# Substitutions in a minibinder against a gp53-like domain

The starting design was a 94-residue helical minibinder that laid its first two helices across a largely hydrophobic sheet on its target, a gp53-like domain-containing protein from Enterobacteriaceae.

Target sequence: KVGLRESISESGFFQLGDFQIVWGRGSTGGNGIGDVQFRQAFSGQPFLVAPFDISSGPDGVNAMGWDLTTSTATGARIFSADSRTLGIATTFSYLAIGKGIV

Starting binder: SQQEQMMNMLLILEEVVEELREEIRENPDMSEEMREIKLIALRQIRRLLQNLRRRANAMLAESDSEEDKEELEMMKEMIEMMLEMVEELIEALS

Modelled complex:
């Protein structure tokens, strides 16, 4: 079942067999760190979280990262840096994939 | 390692793309809402695959290890195959 309380383009989730796909948006602060809460919790740590800088095109993307050790069933910590590896505030979208709650 | 993490991500993505392909084949009359949701997911997977391709090419250019180069070339083939499949699915849902 999909989440329909917000615009589906901004956030949502989709269950696909044992997989659950979750997407959403977030932002990092000036230190290049931000947290997101997943629209729908996973049964455990997600298999992957892929953040995308909202800037258009591949050349507008800051370096984005995900901290595997701090990710939980309910959220993830996202990092962003410019090309010099300095933390930088940005807005982003993300895709998370993991095992859903049966 | 970064290369190991990339391989793990590709294996997960491969399984997800195959599951999506099967669900689309099995549900030709899905609602517009369900089509839109799948399109959103597929477009994000495409963007992730494109980023992984760029990263694999960069790693290939810098690698000193023949074994690592062979794995990176295999990963590139996996990525291209999945991108083709994702484009077909996007077309089918559009």
């Amino acid at each position: 079942k999909v989440g329909l309380r917000e615009s589906i383009s901004e956030s949502g989730f989709f269950q696909l067999g044992d997989f659950q796909i979750v997407w959403g948006r977030g932002s990092t602060g000036g230190n290049g760190i931000g947290d997101v809460q997943f629209r729908q919790a996973f049964s455990g740590q997600p298999f992957l979280v892929a953040p995308f800088d909202i800037s258009s095109g591949p050349d507008g993307v800051n370096a984005m990262g995900w901290d595997l050790t701090t990710s939980t069933a309910t959220g993830a910590r996202i990092f962003s840096a410019d090309s010099r590896t300095l933390g930088i505030a940005t807005t982003f979208s993300y895709l998370a994939i993991g095992k859903g709650i049966v | 390692s970064q290369q190991e993490q990339m391989m793990n991500m590709l294996l997960i993505l491969e399984e997800v793309v195959e599951e999506l392909r099967e669900e689309i084949r099995e549900n030709p009359d899905m609602s517009e809402e369900m089509r839109e949701i799948k399109l959103i997911a597929l477009r994000q997977i495409r963007r992730l695959l494109q980023n992984l391709r760029r990263r694999a090419n960069a790693m290939l250019a810098e690698s000193d290890s023949e074994e690592d180069k062979e794995e990176l070339e295999m990963m590139k083939e996996m990525i291209e195959m999945m991108l083709e499949m994702v484009e077909e699915l996007i077309e089918a849902l559009s």

Binder helix 1 lay against target Phe14, Leu16, Phe19, Phe47, Leu48 and Ile97. Helix 2 ran from target Ile8, Phe14 and Trp23 to Leu95, Ala50 and Phe52. All structures and binding outcomes here were predicted, and none was measured.

Each mutant was built on and compared with the baseline, the best design up to that point, and its substitutions were kept only if it ranked higher. Residues belong to the binder unless labelled as the target's.

## Mutant 1

Glu36, which rested on target Ile8 from helix 2, was changed to Gln. The mutant was predicted to bind worse than the baseline. It could not be placed reliably on the target. Since Gln keeps the shape of Glu but not its charge, the negative charge may have mattered here.

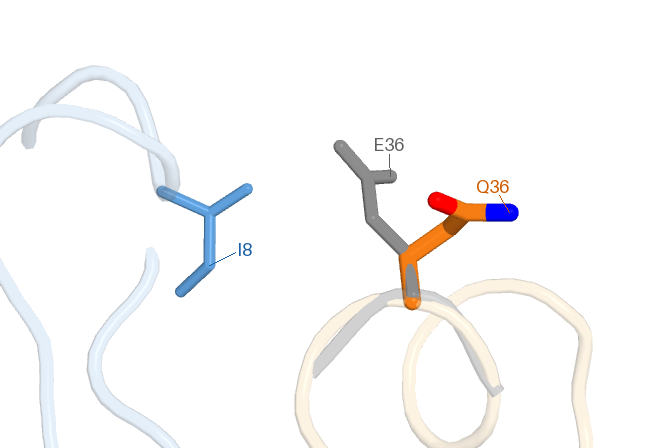
Glu36 to Gln overlaid on the earlier pose near target Ile8, with the old side chain gray, the new one orange and target residues blue. Here and below, any dashes link polar atoms that lie close in one sampled model; some don't hold up in repeat predictions, and the text doesn't count them.

## Mutant 2

In helix 1, Glu15 to Asp was paired with Val16 to Met. Both original residues touched target Phe19, and Val16 also met target Ile97. The pair was predicted to make the binder a looser partner. No dependable pose emerged. The longer Met may have fitted poorly in place of the compact Val, but the substitutions were not separated.

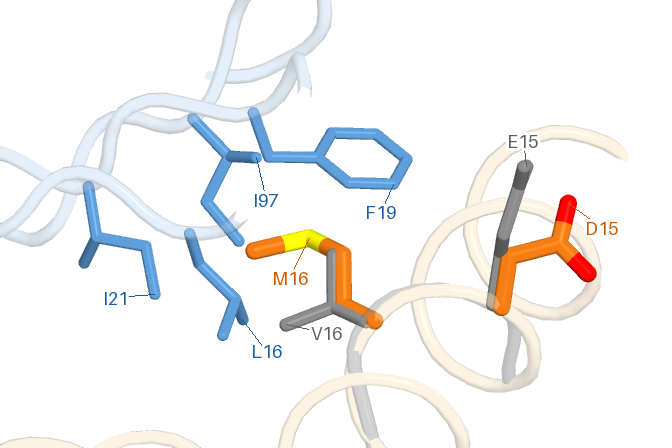
Val16 to Met and Glu15 to Asp overlaid on the earlier pose, with target Phe19 and Ile97.

## Mutant 3

Glu23 to Asp shortened a side chain lying on target Leu16, and Ala41 to Asn enlarged one that grazed target Ile21. Together they were a large predicted loss for binding. The binder's position became uncertain. A polar amide may have suited the hydrophobic surface under position 41 poorly, although Asp23 could also have contributed.

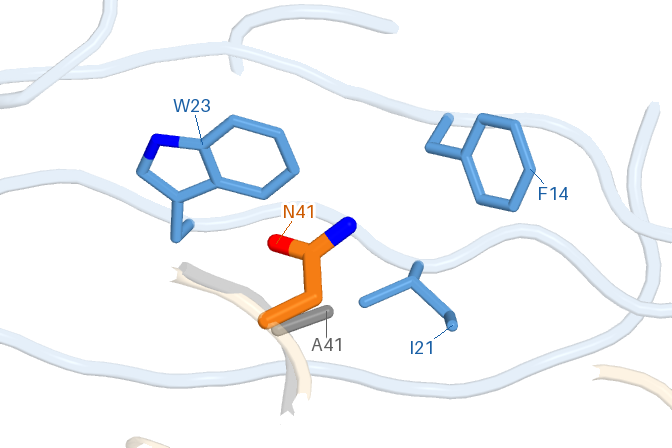
Ala41 to Asn overlaid on the earlier pose, with target Phe14, Ile21 and Trp23.

## Mutant 4

Leu20 to Pro was combined with Gln44 to Phe. Leu20 had covered target Phe14 and Leu16, while Gln44 met target Leu95. With both in place, predicted binding was far worse than the baseline's. The model settled on no clear complex. Proline lacks the backbone NH needed within a helix and may have distorted helix 1, and the bulky Phe was a further suspect.

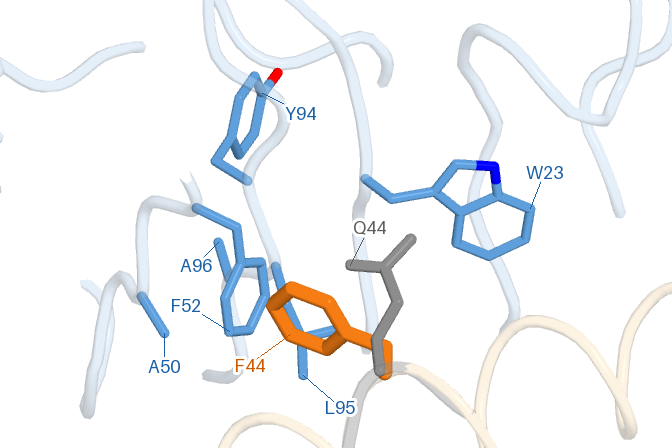
Gln44 to Phe overlaid on the earlier pose, with target Trp23, Phe52 and Leu95.

## Mutant 5

Three charged residues were replaced: Glu23 to Leu, Lys38 to Ala and Arg47 to Gln. They had touched target Leu16, Phe14 and Phe52, respectively. The prediction placed this mutant above the baseline, and it became the new one.

Each position kept its partner, but the pose shifted. Met9 gained target Ala50, Leu48 gained target Leu95, and Asn51 gained target Phe52. Glu15 left target Phe19, and Glu19 and Leu20 left target Leu16. Removing charges from hydrophobic contacts plausibly lowered the cost of burying them, though no single substitution could be credited.

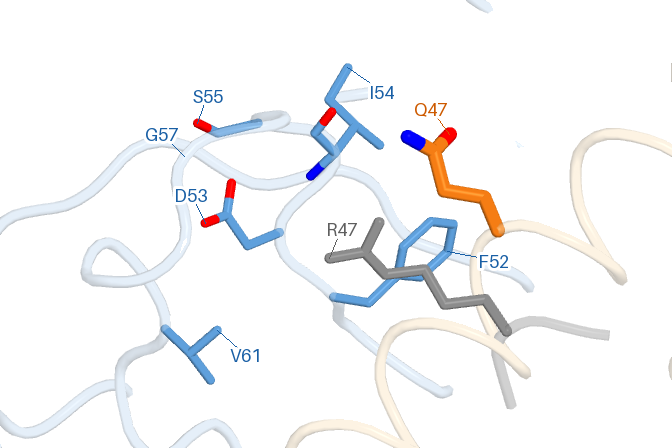
Arg47 to Gln, with target Phe52, Asp53 and Ile54.

## Mutant 6

Gln5 to Met altered a residue that brushed target Met64 and Trp66, and Asn51 to Gln lengthened one lying on target Phe52. The resulting binder was predicted to be a much looser partner. It had no trustworthy pose, so contacts could not explain why these modest changes cost so much.

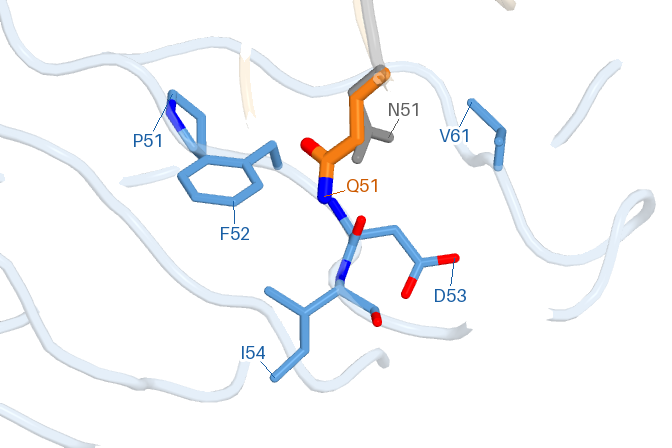
Asn51 to Gln overlaid on the earlier pose, with target Phe52, Asp53 and Val61.

## Mutant 7

Glu19 to Asp was paired with Gln44 to Met. In the current pose, Glu19 lay on target Phe19 and Gln44 on target Trp23. The pair was a large loss for predicted binding. The complex could not be modelled with confidence. Met might seem a natural partner for an aromatic ring, but either it or the shorter Asp could have been responsible.

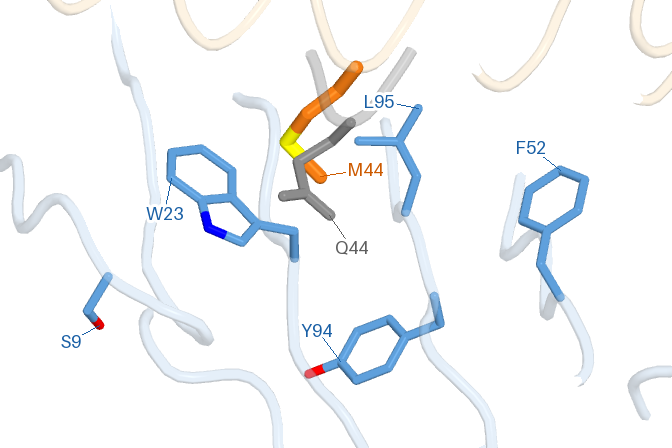
Gln44 to Met, with target Trp23, Phe52 and Leu95.

## Mutant 8

Glu36, now only just within reach of target Arg5, was changed to Tyr. With Tyr36 in place, the target was predicted to be engaged far less well than by the baseline. The pose was again uncertain. As in mutant 1, a negative charge had been removed, which suggested that an acid was useful near the target's arginine. The ring's bulk may have added to the cost.

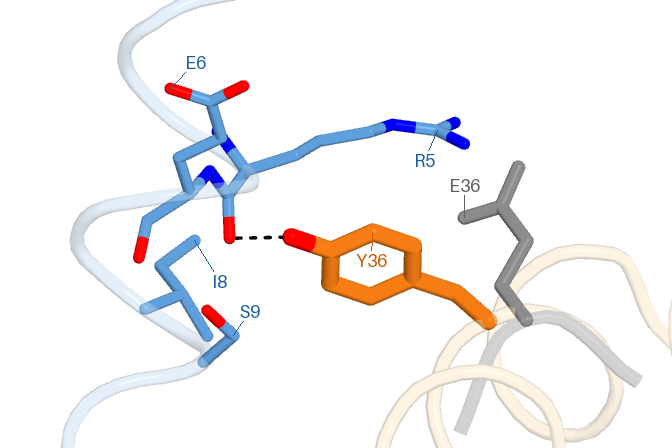
Glu36 to Tyr, with target Arg5 and Ile8.

## Mutant 9

Ile37, which sat against target Ile8 and Phe14, was changed to Gln. Predicted binding was better than the baseline's, and Gln37 was carried forward. It kept only target Phe14, while Leu20 gained target Ile21 and Gln44 gained target Leu95. Replacing a rigid, β-branched side chain with a flexible one that favors helices may have let both helices settle onto the sheet.

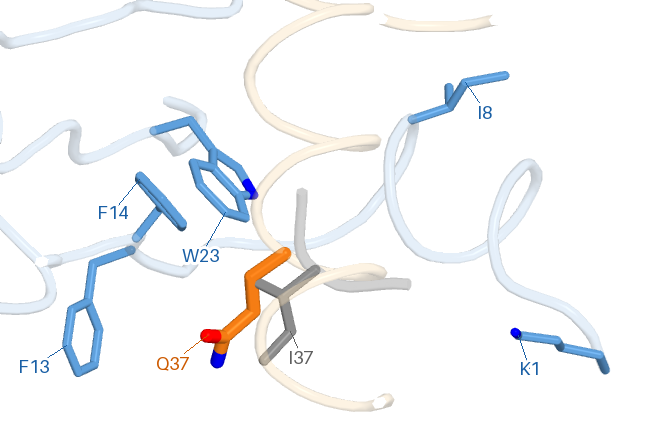
Ile37 to Gln, with target Ile8, Phe14 and Trp23.

## Mutant 10

Three side chains were shortened: Glu19 to Asp, Gln47 to Asn and Asn51 to Ser. The first had touched target Phe19, and the others target Phe52. The binder was predicted to become a tighter partner, and all three substitutions entered the baseline.

Asn47 and Ser51 stayed on target Phe52, whereas Asp19 almost lost touch with target Phe19. Short residues may have accommodated the target's Phe52 ring more easily, but their separate effects were unknown. The tolerance of Asp19 here cast suspicion on Met44 in mutant 7, albeit on a different baseline.

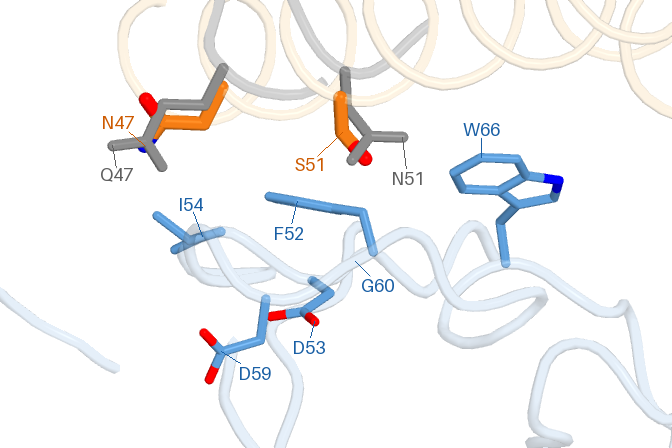
Asn51 to Ser and Gln47 to Asn, with target Phe52, Asp53 and Ile54.

## Mutant 11

Gln37, resting on target Phe14, was changed to Glu. The substitution was predicted to be roughly neutral for binding and was not kept. Glu37 held the same contact, and Arg54 picked up target Ser56. An unbranched shape therefore seemed to matter more than charge at position 37.

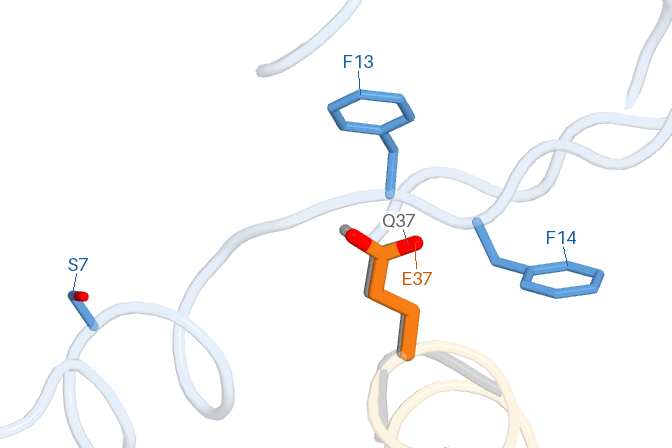
Gln37 to Glu, with target Phe13 and Phe14.

## Mutant 12

Three small residues in helix 2 were enlarged: Ala38 to Val, Ala41 to Phe and Ser51 to Phe. Ala38 had faced target Phe14, Ala41 target Ile21 and Trp23, and Ser51 target Phe52. With these in place, modelled binding was far poorer than the baseline's. No convincing pose was found. The added bulk probably kept the helix off the sheet, though the blame could not be divided.

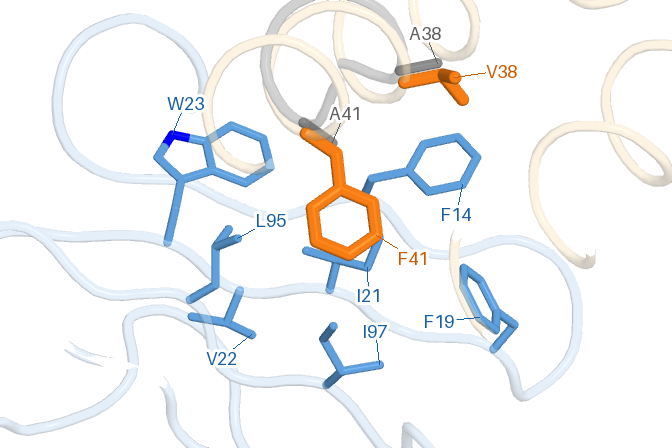
Ala41 to Phe and Ala38 to Val overlaid on the earlier pose, with target Phe14, Ile21 and Trp23.

## Mutant 13

Leu20 to Phe was combined with Ile40 to His. Leu20 had lain on target Phe14 and Phe19, and Ile40 on target Trp23. This mutant outranked the baseline in predicted binding and replaced it.

Phe20 spanned target Phe14, Phe19 and Ile21, and His40 reached target Ile8 and Ser9 as well as Trp23. Leu23 gained target Phe14, while Gln44 and Ile45 left target Leu95. The two rings probably covered this aromatic surface more fully, although neither was tested alone.

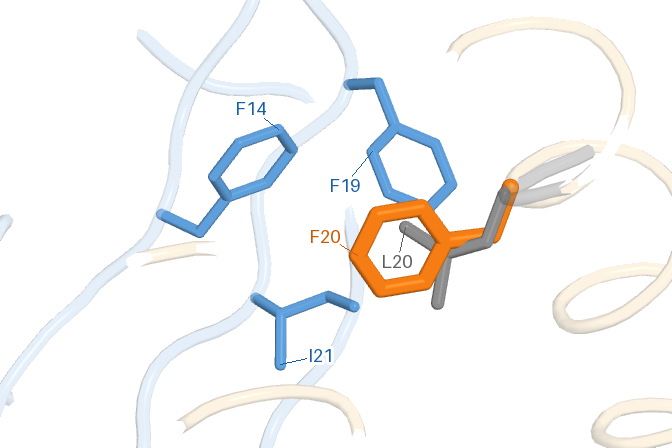
Leu20 to Phe, with target Phe14, Phe19 and Ile21.

## Mutant 14

Ala41 to Val was paired with Gln44 to Leu. Both original residues touched target Trp23, and Ala41 also met target Ile21. The pair was predicted to leave the binder a far looser partner.

Val41 added target Phe14, Leu44 added target Leu95, and His40 formed a hydrogen bond to target Trp23. However, Asn47 and Ser51 both lost target Phe52. Extra bulk midway along helix 2 may have lifted its later turns away.

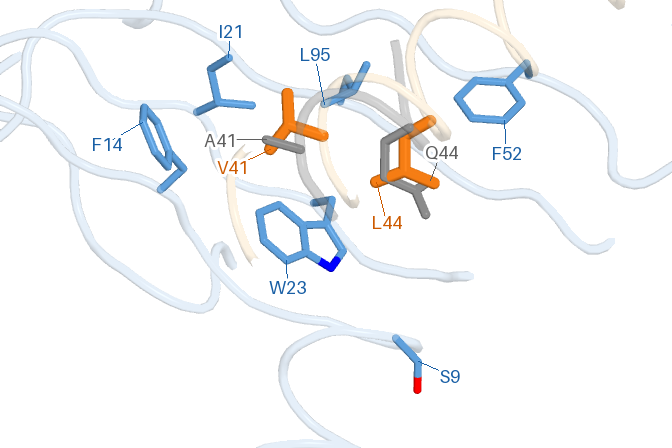
Ala41 to Val and Gln44 to Leu, with target Ile21, Trp23 and Leu95.

## Mutant 15

Phe20 to Trp, Gln37 to Val and Gln44 to Met were made together. Phe20 had covered target Phe14, Phe19 and Ile21, Gln37 had touched target Phe14, and Gln44 target Trp23. The combination was a large predicted loss for binding.

Trp20 traded target Phe19 for Leu16, also hydrogen bonding to that residue's backbone. Val37 added target Glu6 and Ile8, and Met44 added target Leu95. The pose shifted, and despite other new contacts, Met9, Leu13 and Val16 lost target Ala50, Leu48 and Ile97, respectively. The larger ring may have displaced helix 1, but the mutant also restored β-branching at position 37 and repeated Met44.

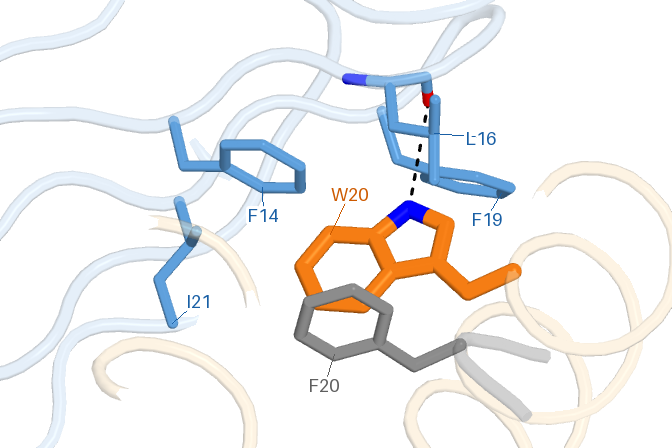
Phe20 to Trp, with target Phe14, Leu16, Phe19 and Ile21.

## Mutant 16

Ala41 to Val was made alone, at the position facing target Ile21 and Trp23. With Val41 in place, predicted engagement of the target was far worse than the baseline's.

Val41 again reached target Phe14, and His40 again hydrogen bonded to target Trp23, but Ala38 lost target Phe14 and His40 lost target Ile8. The site appeared to have room for little more than a methyl group. Val41 could thus account for mutant 14 without implicating Leu44.

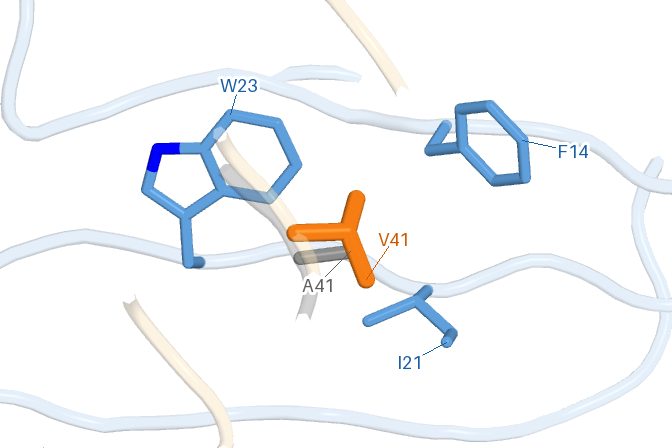
Ala41 to Val, with target Phe14, Ile21 and Trp23.

## Mutant 17

The substitutions were Leu23 to Met, His40 to Asn and Arg54 to Glu. Leu23 had touched target Phe14, Leu16 and Phe19, and His40 target Ile8, Ser9 and Trp23. Arg54 had skimmed target Asp53 and Ser55. Predicted binding fell far below the baseline's.

Met23 lost target Phe14, Asn40 lost target Ser9, and Glu54 made no consistent contact. Thinner packing and repulsion from target Asp53 were both plausible causes.

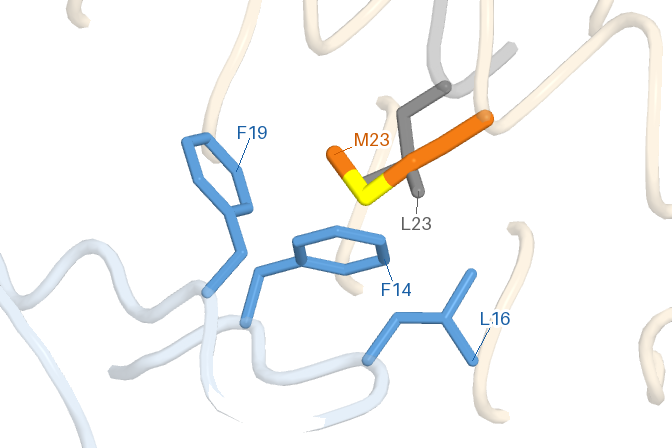
Leu23 to Met, with target Phe14, Leu16 and Phe19.

## Mutant 18

Glu36, which by now formed a salt bridge with target Arg5, was changed to Asp. The binder was predicted to be an essentially unchanged partner, and Glu36 was retained. Asp36 lost the bridge and only grazed target Ile8. Taken with the Gln and Tyr mutants on earlier baselines, this suggested that a negative charge mattered more than the bridge itself.

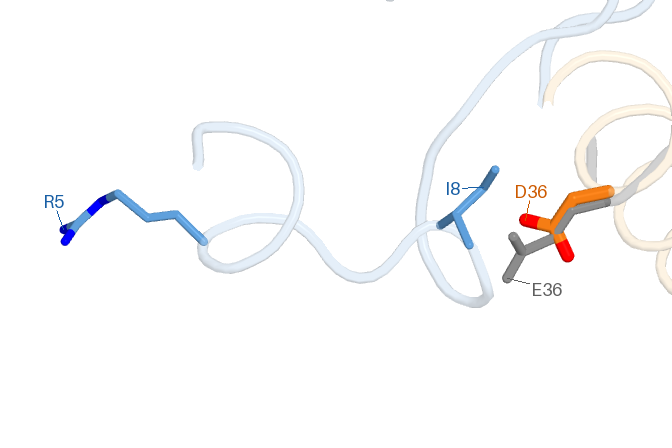
Glu36 to Asp, with target Arg5 and Ile8.

## Final design

Mutant 13 was the best design overall, with a confidently modelled interface and far better predicted binding than the start. It carried Asp19, Phe20, Leu23, Gln37, Ala38, His40, Asn47 and Ser51.

Final binder: SQQEQMMNMLLILEEVVEDFRELIRENPDMSEEMREQALHALRQIRNLLQSLRRRANAMLAESDSEEDKEELEMMKEMIEMMLEMVEELIEALS

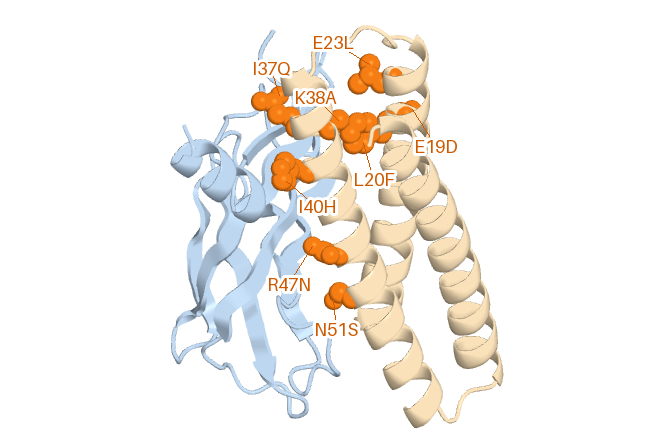
The final complex, with the target pale blue, the binder pale orange and side chains differing from the start shown as orange spheres.

## What the target wants from a binder

On helix 1, the predictions favored a hydrophobic face. Met9, Ile12 and Leu13 covered target Leu48, Val16 met target Phe19 and Ile97, and Phe20 and Leu23 filled the patch around target Phe14 and Phe19.

On helix 2, they favored a close fit: an acid at 36 near target Arg5, unbranched Gln or Glu at 37, Ala at 38 and 41, and His40 and Gln44 against target Trp23. Short, polar Asn47 and Ser51 flanked Leu48 on target Phe52, and Arg55 hydrogen bonded to the backbone of target Asn62. Support for Gln37, Ala41 and the acid at 36 came from single substitutions, while the other preferences rested on combinations or contacts alone.

The predictions argued most clearly against enlarging Ala41 or removing the charge at 36. Hydrophobic replacements for Gln44, larger residues at 51, and Pro or Trp at 20 appeared only in much poorer mutants, though never alone. Added hydrophobic contacts did not improve predicted binding when they came at the expense of the fit along the rest of a helix.